# Tuning a nanobody against thioredoxin

The target was thioredoxin from Enterobacterales: MSELKKYDENNFCEIERYSGVSVVRLYADWCAPCRQSDVFFREFARQLPEDIRTGVVNVILAPTLTWKYDIASIPVTLFFRQGQLVKRAYGPKSISELSRDLMGAKDQQAYH

The starting nanobody, numbered sequentially along its chain, was: QVQLVESGGGLVQAGDSLRLSCAASGLTIPFTAEGWFRQAPGREREFVASIFGDDVATYGTDSVKGRFAISRDNAKNTMYLQMNSLKPEDTAVYYCAARYIGSPNHFQSYWGQGTQVTVSS

Here is the predicted structure of the unmutated complex.
């Protein structure tokens, strides 16, 4: 299985500069609900078109991103459109839940 | 009990500099990260800057990045925000903050009471 791209404080600007849609999951290794839902996010991401960027962030290695994006808990899936955060989906999520969240994020207008 | 105390705010003219300080006390374990937020009246609280370890800084906007610098003095257990070339839009209450990330459902955050920065044109 292809590994998802790992983002941290040094390279997260790639998400913030992308003009399309990005989907990023935040986790920690000791987080049991993160581990339990990891397979669903990986399968969800595998199914996406190449023009949707996907990746993961280990919050212990990138804690300041949790403040920048006002993150309250993990796991959380962040949906970006045109480099702007449009949705935080908290909790372990099924593939169908993630797909519904993605469709909602694609339909939202960016607020400037 | 963890306490964060800001100092260094005030009224200044556009183009001036200020240095904010945040002194921490009551720690039993090191914070995962420390940072600054600001809130102007009628607006949402806004991320300004944070520091991870001694030297990994993150800034909220390009305007802030070019003018503000976050740093830490571990010997004094104090975090600083150097604010240069201040503009009226920088007027806000500035809060220092710290975070422990120790459980999946509870990110422990600590906030100071805030210090007012007012920049007149």
């Amino acid at each position: 299985m292809s590994e998802l791209k790992k983002y941290d404080e040094n390279n997260f600007c790639e998400i913030e500069r992308y003009s399309g849609v990005s989907v990023v999951r935040l986790y920690a290794d000791w987080c049991a609900p993160c581990r339990q839902s990891d397979v669903f996010f990986r399968e969800f991401a595998r199914q996406l078109p190449e023009d949707i960027r996907t990746g993961v962030v280990n919050v212990i290695l990138a804690p300041t991103l949790t403040w920048k994006y006002d993150i309250a808990s993990i796991p959380v899936t962040l949906f970006f459109r045109q480099g702007q955060l449009v949705k935080r989906a908290y909790g372990p999520k099924s593939i169908s839940e993630l797909s519904r969240d993605l469709m909602g994020a694609k339909d939202q207008q960016a607020y400037h | 009990q963890v306490q964060l105390v800001e100092s260094g705010g005030g009224l200044v003219q556009a183009g001036d500099s200020l240095r904010l300080s945040c002194a921490a006390s009551g720690l039993t374990i090191p914070f995962t990260a420390e940072g600054w937020f600001r809130q102007a009246p009628g607006r949402e609280r806004e991320f300004v800057a944070s520091i991870f370890g001694d030297d990994v800084a993150t800034y909220g906007t390009d305007s802030v990045k070019g003018r503000f610098a976050i740093s830490r003095d571990n010997a004094k257990n104090t975090m600083y925000l150097q604010m240069n070339s201040l503009k009226p839009e920088d007027t806000a209450v500035y809060y220092c903050a710290a975070r422990y990330i120790g459980s999946p459902n509870h990110f422990q955050s600590y906030w100071g009471q805030g210090t007012q920065v007012t920049v007149s044109s």

All structures and binding outcomes here were computed predictions, not laboratory measurements.

## 1. G35K + P104A

G35K + P104A was predicted to destabilize the complex. The nanobody's Pro104, in CDR3, had rested against the target's Trp30 and Ile74 and made a backbone hydrogen bond with Ile74, while Gly35 in CDR1 only grazed the target's Trp67. The candidate could not be placed reliably, so a looser loop and crowding by lysine were both possible causes.

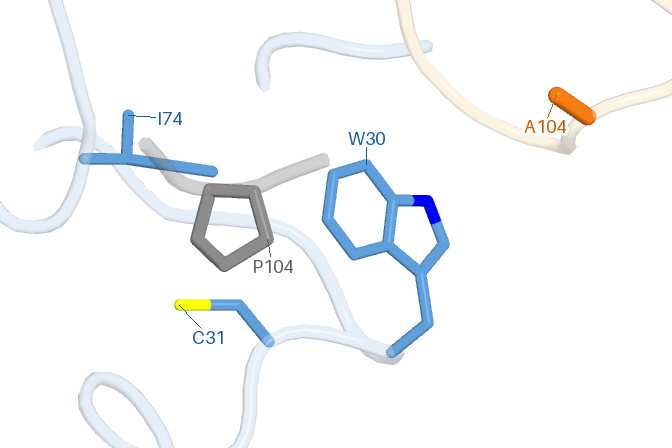
P104A overlaid on the parent pose near Trp30, Cys31 and Ile74, with the old side chain gray, the new one orange and target residues blue. Here and below, any dashes link polar atoms that lie close in one sampled model; the text goes by what most predictions agree on, which may be fewer bonds.

## 2. G35M + F52E

With G35M + F52E, the nanobody was expected to be a weaker binder, and its position on the target was uncertain. Phe52 in CDR2 had leaned on the target's Leu61, a greasy partner poorly suited to glutamate. Methionine also added bulk where Gly35 had skimmed the target's Trp67. The starting design remained the parent sequence.

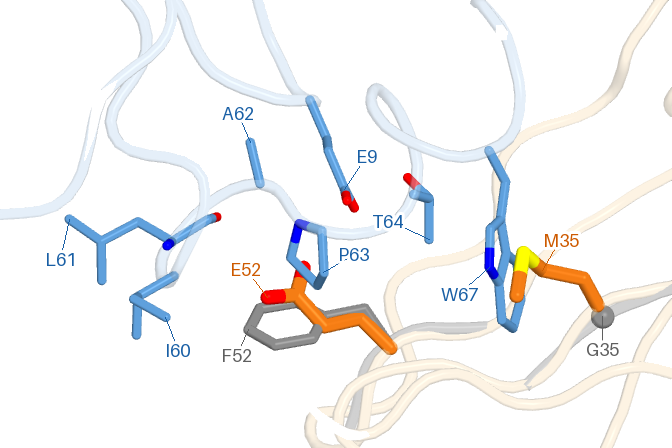
F52E and G35M overlaid on the parent pose near the target's Leu61, Pro63 and Trp67.

## 3. I101L + H106R

The CDR3 pair I101L + H106R was predicted to stabilize the complex substantially, and it became the parent sequence. Ile101 had touched the target's Ile60, whereas Leu101 settled against Trp30 and Ile74, both good hydrophobic partners. Arg106 brushed the target's Ala72 and Ser73, where histidine had made no lasting contact.

The nanobody's Pro104 let go, and its Asn105 took over the backbone hydrogen bond to Ile74 while also meeting the target's Cys31. This rearrangement plausibly seated the loop better, though neither change could be credited alone.

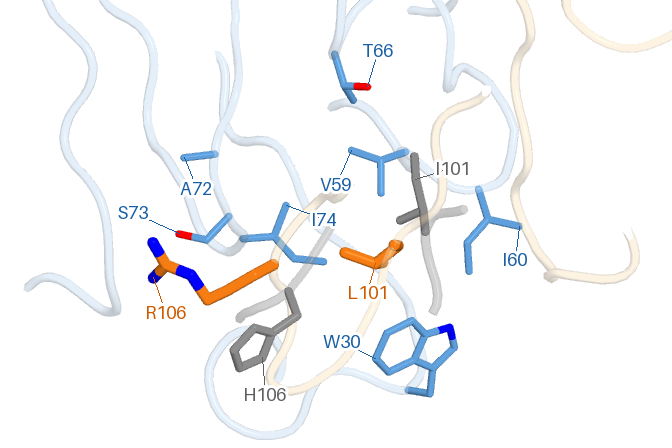
I101L and H106R beside the target's Trp30, Ile60, Ala72, Ser73 and Ile74.

## 4. N105L + Q108K

N105L + Q108K was expected to make a much weaker binder. In CDR3, Leu105 kept asparagine's contacts with the target's Cys31 and Ile74, including the backbone hydrogen bond, and added Trp30 and Pro33. Neither Gln108 nor Lys108 held on to the target. Elsewhere, the nanobody's Ser50 and Thr58 lost the target's Trp67 and Lys68, respectively, but the contacts did not readily explain so large a drop.

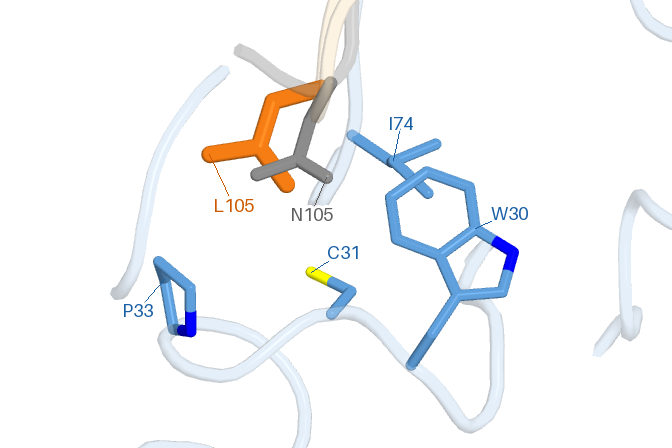
N105L beside the target's Trp30, Cys31, Pro33 and Ile74.

## 5. L101G + R106S

L101G + R106S was predicted to destabilize the complex severely, leaving no dependable pose. Glycine removed the CDR3 side chain that had covered the target's Trp30 and Ile74, and serine shortened the one that had grazed Ala72 and Ser73. Lost hydrophobic packing and a floppier loop were plausible causes.

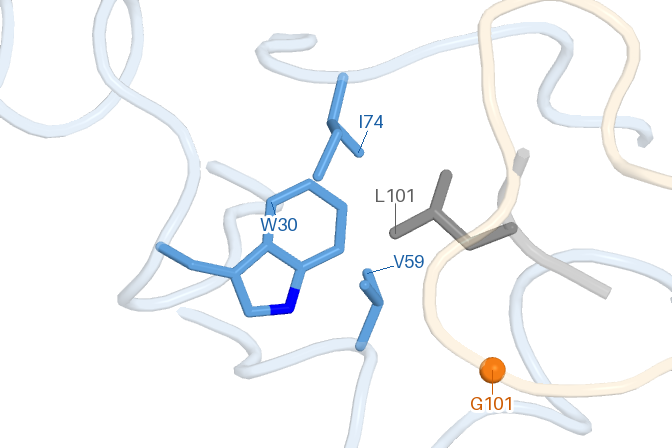
L101G overlaid on the parent pose near the target's Trp30, Val59 and Ile74.

## 6. R99Q + S109G

A far weaker binder was expected from R99Q + S109G, and no convincing pose emerged. Arg99 in CDR3 had hydrogen-bonded to the target's Thr66 and to the backbones of Thr66 and Ile71, while lying against Trp67. Glutamine, shorter and uncharged, probably could not reproduce that network. The nanobody's Ser109 had only skimmed Trp67, making it the less obvious suspect.

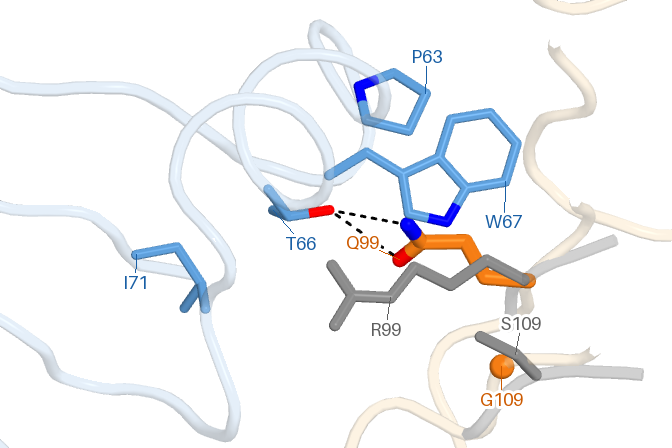
R99Q and S109G near the target's Pro63, Thr66, Trp67 and Ile71.

## 7. F31L + V56I

The candidate carrying F31L + V56I was expected to be a weaker binder. Phe31 in CDR1 had reached the target's Ile60, but the smaller leucine found no stable partner. In CDR2, Val56's contact with the target's Glu9 gave way to a faint one between Ile56 and Leu61. The whole nanobody shifted, moving its framework Phe47 from the target's Trp67 and Lys68 to Glu9 and Pro63.

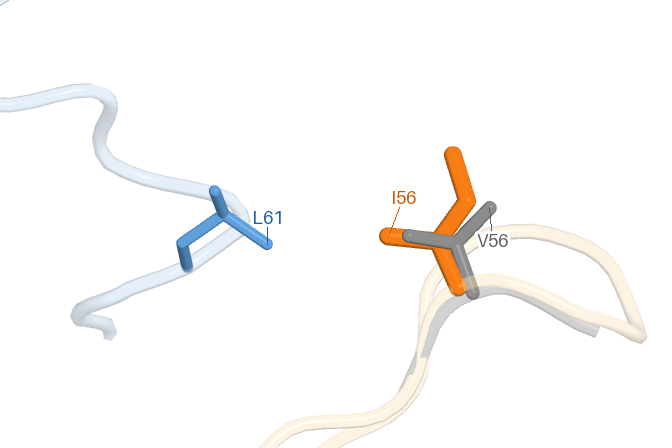
V56I beside the target's Leu61, with the parent nanobody overlaid on the new pose.

## 8. F52V + R99T

F52V + R99T was predicted to destabilize the complex sharply. The nanobody's Val52 kept phenylalanine's contact with the target's Pro63 and added Ile60. Thr99 still touched the target's Trp67, but arginine's hydrogen bonds to Thr66 and Ile71 vanished and the pose moved. As with glutamine, a shorter residue at 99 seemed unable to anchor CDR3, although Val52 may have contributed.

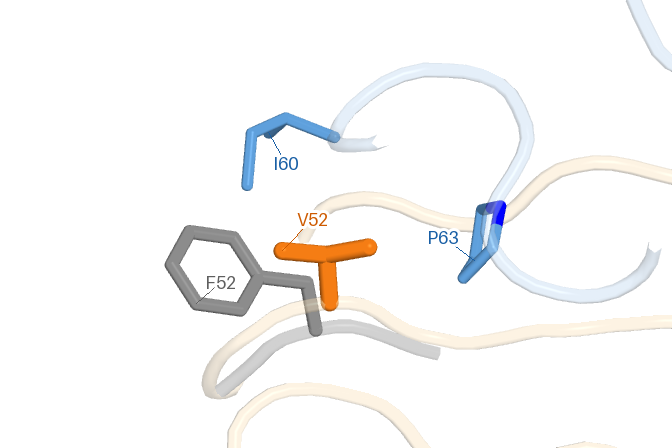
F52V beside the target's Ile60 and Pro63, with the parent nanobody overlaid on the new pose.

## 9. F31P + F52A

Combining F31P + F52A gave what was expected to be a weaker binder. Pro31 in CDR1 lost phenylalanine's contact with the target's Ile60. Ala52 in CDR2 still met the target's Pro63, but offered a methyl group in place of a broad ring. Removing both aromatic side chains probably left less hydrophobic surface buried.

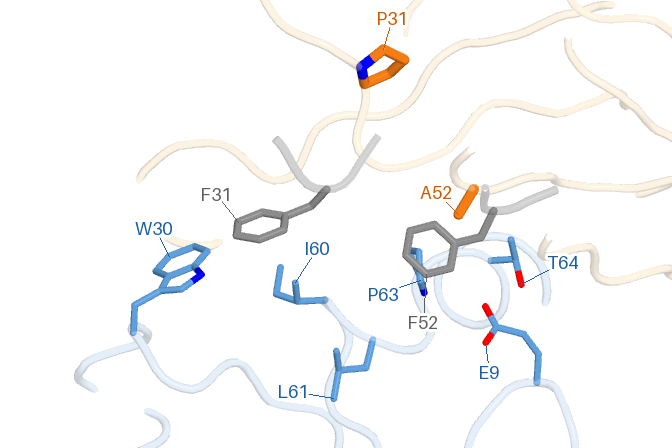
F52A and F31P near the target's Ile60, Leu61 and Pro63.

## 10. F31L + L101I

F31L + L101I was predicted to destabilize the complex. The nanobody's Leu31 again failed to hold the target's Ile60. Ile101 kept leucine's partners, the target's Trp30 and Ile74, though nearby Asn105 in CDR3 slipped off the target's Cys31. The recurring loss at Ile60 suggested a role for Phe31, but isoleucine's different branching could also have mattered.

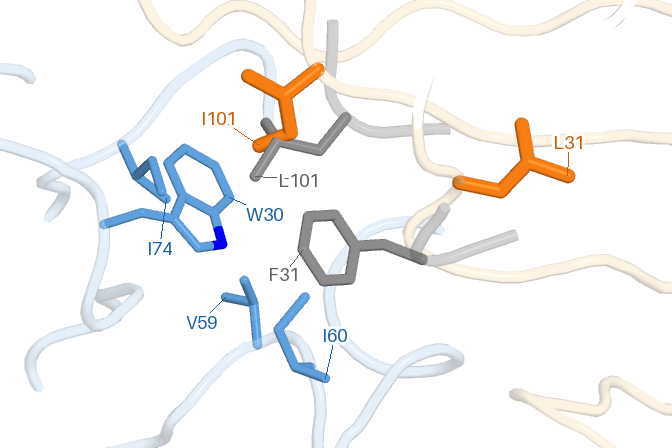
L101I and F31L near the target's Trp30, Ile60 and Ile74.

## 11. A57N + S109D

With A57N + S109D came a candidate expected to be a stronger binder, and both changes entered the parent sequence. Position 57 in CDR2 made no lasting contact before or after, and Asp109 in CDR3 grazed the target's Trp67 much as serine had.

Any benefit seemed indirect. The nanobody's Ser50 gained a hydrogen bond to the target's Thr64, its Phe47 met that same threonine, and its Ala33 reached Trp67. Some packing was lost in exchange, including Ser50's against Trp67.

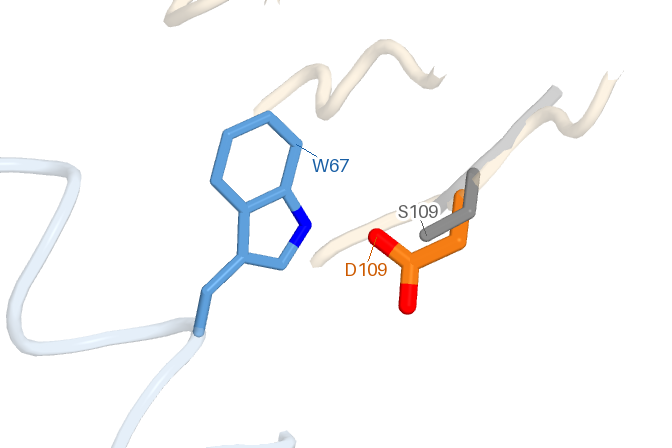
S109D beside the target's Trp67.

## 12. S50T + F52Y

Two conservative CDR2 changes, S50T + F52Y, were predicted to destabilize the complex. Thr50 leaned on the target's Trp67 but gave up serine's hydrogen bond to Thr64. Tyr52 kept the target's Pro63 and gained a hydrogen bond to Glu9. The trade may have been poor because bonds to a surface glutamate compete with water.

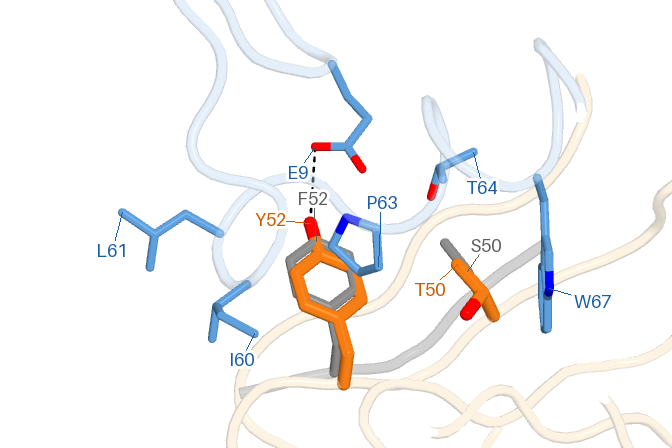
F52Y and S50T near the target's Glu9, Pro63, Thr64 and Trp67.

## 13. Y59G + F107L

The Y59G + F107L candidate was expected to be a far weaker binder. Glycine erased the packing of CDR2's Tyr59 against the target's Glu9 and Thr64, and the nanobody's Ser50 lost its hydrogen bond to Thr64. In CDR3, Leu107 kept the backbone bond to the target's Ala72 and the contacts with Thr66 and Ile71, but touched Ser73 instead of Val59. Losing two rings probably loosened both loops' grip.

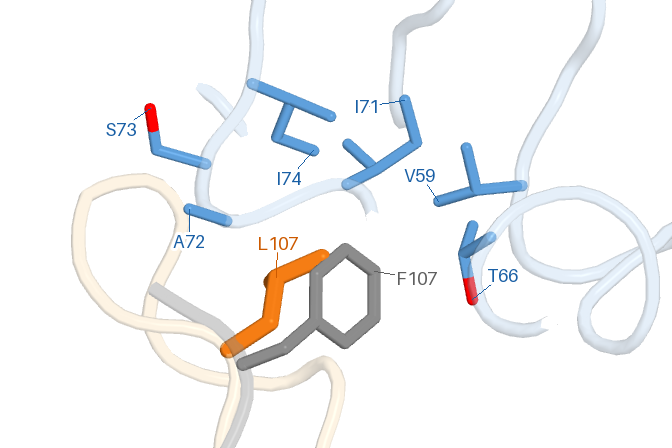
F107L among the target's Val59, Thr66, Ile71, Ala72 and Ser73.

## 14. T32I + A33V

T32I + A33V, both in CDR1, was predicted to stabilize the complex and was carried into the parent sequence. Thr32 had only brushed the target's Val59, Ile60 and Pro63, whereas Ile32 sat firmly against Pro63. Val33 kept alanine's partners, the target's Pro63 and Trp67, with more bulk.

Branched hydrophobic side chains plausibly fitted those rings more snugly. In CDR3, Phe107 also gained the target's Ser73 and Ile74, and Asp109 formed a hydrogen bond to Trp67.

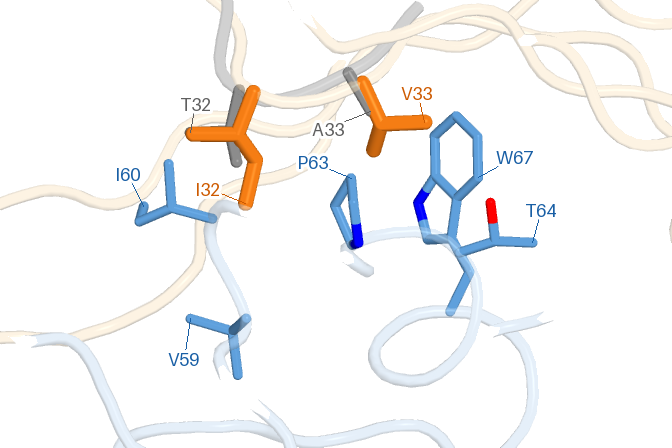
A33V and T32I near the target's Val59, Ile60, Pro63 and Trp67.

## 15. E34V + F52T

A weaker binder was expected from E34V + F52T. Position 34 in CDR1 made only glancing contact with the target's Trp67, as either glutamate or valine. Thr52 in CDR2 kept the target's Pro63 but lost phenylalanine's contact with Glu9, suggesting that it was too small to span the two.

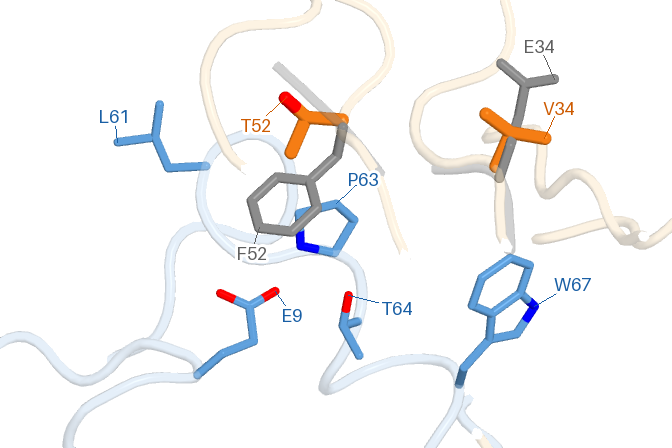
F52T and E34V near the target's Glu9, Pro63 and Trp67.

## 16. E34V + D54V

E34V + D54V was predicted to leave the complex about as stable as before, so the parent sequence was kept. The nanobody's Val34 again just skimmed the target's Trp67, and position 54 in CDR2 had no steady partner either way. This tolerance for E34V pointed to F52T as the likelier cause of the previous candidate's decline.

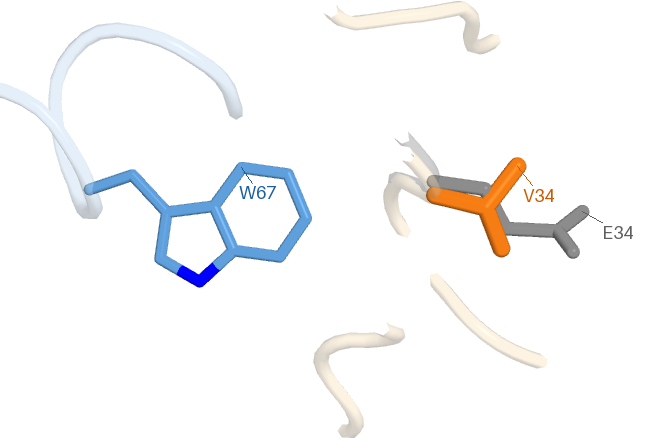
E34V beside the target's Trp67.

## 17. A98K + F107Y

A98K + F107Y was predicted to destabilize the complex greatly. In CDR3, Tyr107 kept the backbone bond to the target's Ala72 but lost Val59 and Ile74, and Leu101 also came off Ile74. The added hydroxyl may have suited this hydrophobic spot poorly. Lys98, like alanine, scarcely met the target's Trp67, though its bulk and charge could have disturbed the loop's base.

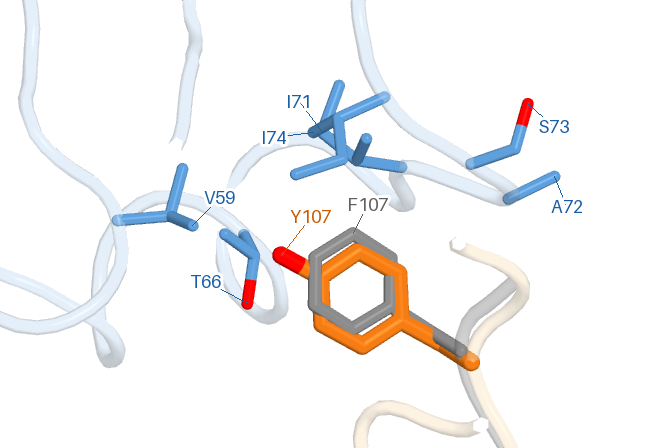
F107Y among the target's Val59, Thr66, Ile71, Ala72, Ser73 and Ile74.

## 18. D54V + N105L

The D54V + N105L candidate was expected to bind about as well as the parent sequence and was not adopted. The nanobody's Val54 stayed clear of the target. Its Leu105 again added the target's Trp30 and Pro33 while keeping Cys31 and the backbone bond to Ile74, with no evident benefit. This cast suspicion on Q108K in candidate 4, although the parent sequence had since changed.

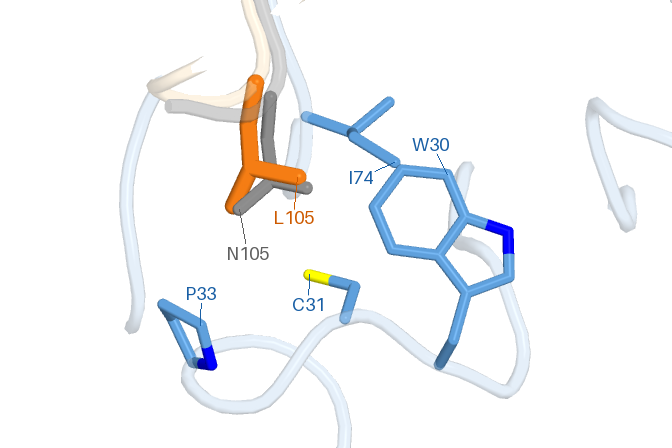
N105L beside the target's Trp30, Cys31, Pro33 and Ile74.

## 19. L101F + F107A

L101F + F107A was expected to produce a much weaker binder, with no reliable pose. Alanine stripped away the CDR3 ring that had nestled among the target's Val59, Thr66 and Ile71 through Ile74. Phenylalanine at 101 apparently could not compensate, and may itself have fitted poorly against the target's Trp30 and Ile74.

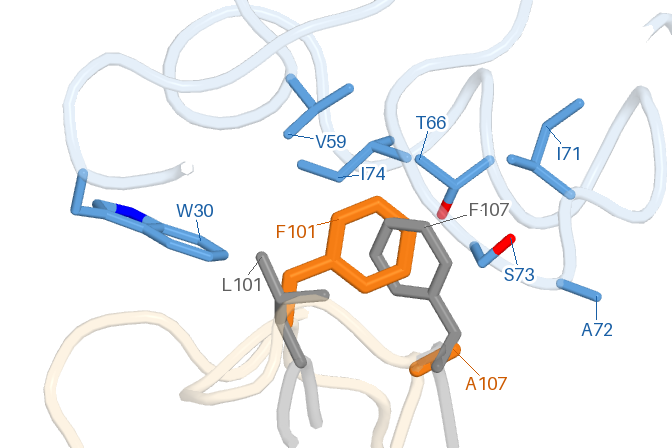
F107A and L101F near the target's Trp30, Val59, Thr66, Ile71 and Ile74.

## What the predictions favor on this thioredoxin

Candidate 14 was the best design, combining I101L + H106R, A57N + S109D and T32I + A33V. It had a confidently modelled interface and was expected to be a far stronger binder than the starting nanobody.

Its sequence was: QVQLVESGGGLVQAGDSLRLSCAASGLTIPFIVEGWFRQAPGREREFVASIFGDDVNTYGTDSVKGRFAISRDNAKNTMYLQMNSLKPEDTAVYYCAARYLGSPNRFQDYWGQGTQVTVSS

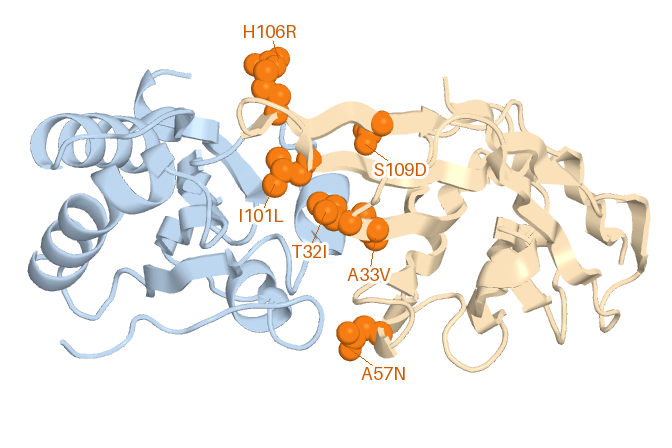
The final complex, with the target pale blue, the nanobody pale orange and side chains that differ from the start as orange spheres.

The predictions favor a CDR3 with arginine at 99 to hydrogen-bond to the target's Thr66 and Ile71, leucine at 101 against Trp30 and Ile74, and phenylalanine at 107 between Val59 and the Ile71 to Ile74 stretch. Binder positions 105 and 107 also supply backbone hydrogen bonds to that stretch, and 105 appears to tolerate either asparagine or leucine.

Along the target's helix from Pro63 to Trp67, they favor branched hydrophobic residues at binder positions 32 and 33, supported by framework Phe37 and Phe47. The binder's Ser50 and Asp109 provide hydrogen bonds to Thr64 and Trp67, while its Phe52 and Tyr59 link the helix to the target's Glu9.

Because changes came in pairs, individual preferences remain inferences. Even so, the predictions argue against shortening the binder's Arg99, putting long side chains at Gly35, adding lysine at 98 or 108, or replacing Phe31, Phe52, Tyr59 or Phe107. At 52 and 107, even tyrosine appeared only in candidates predicted to bind more weakly.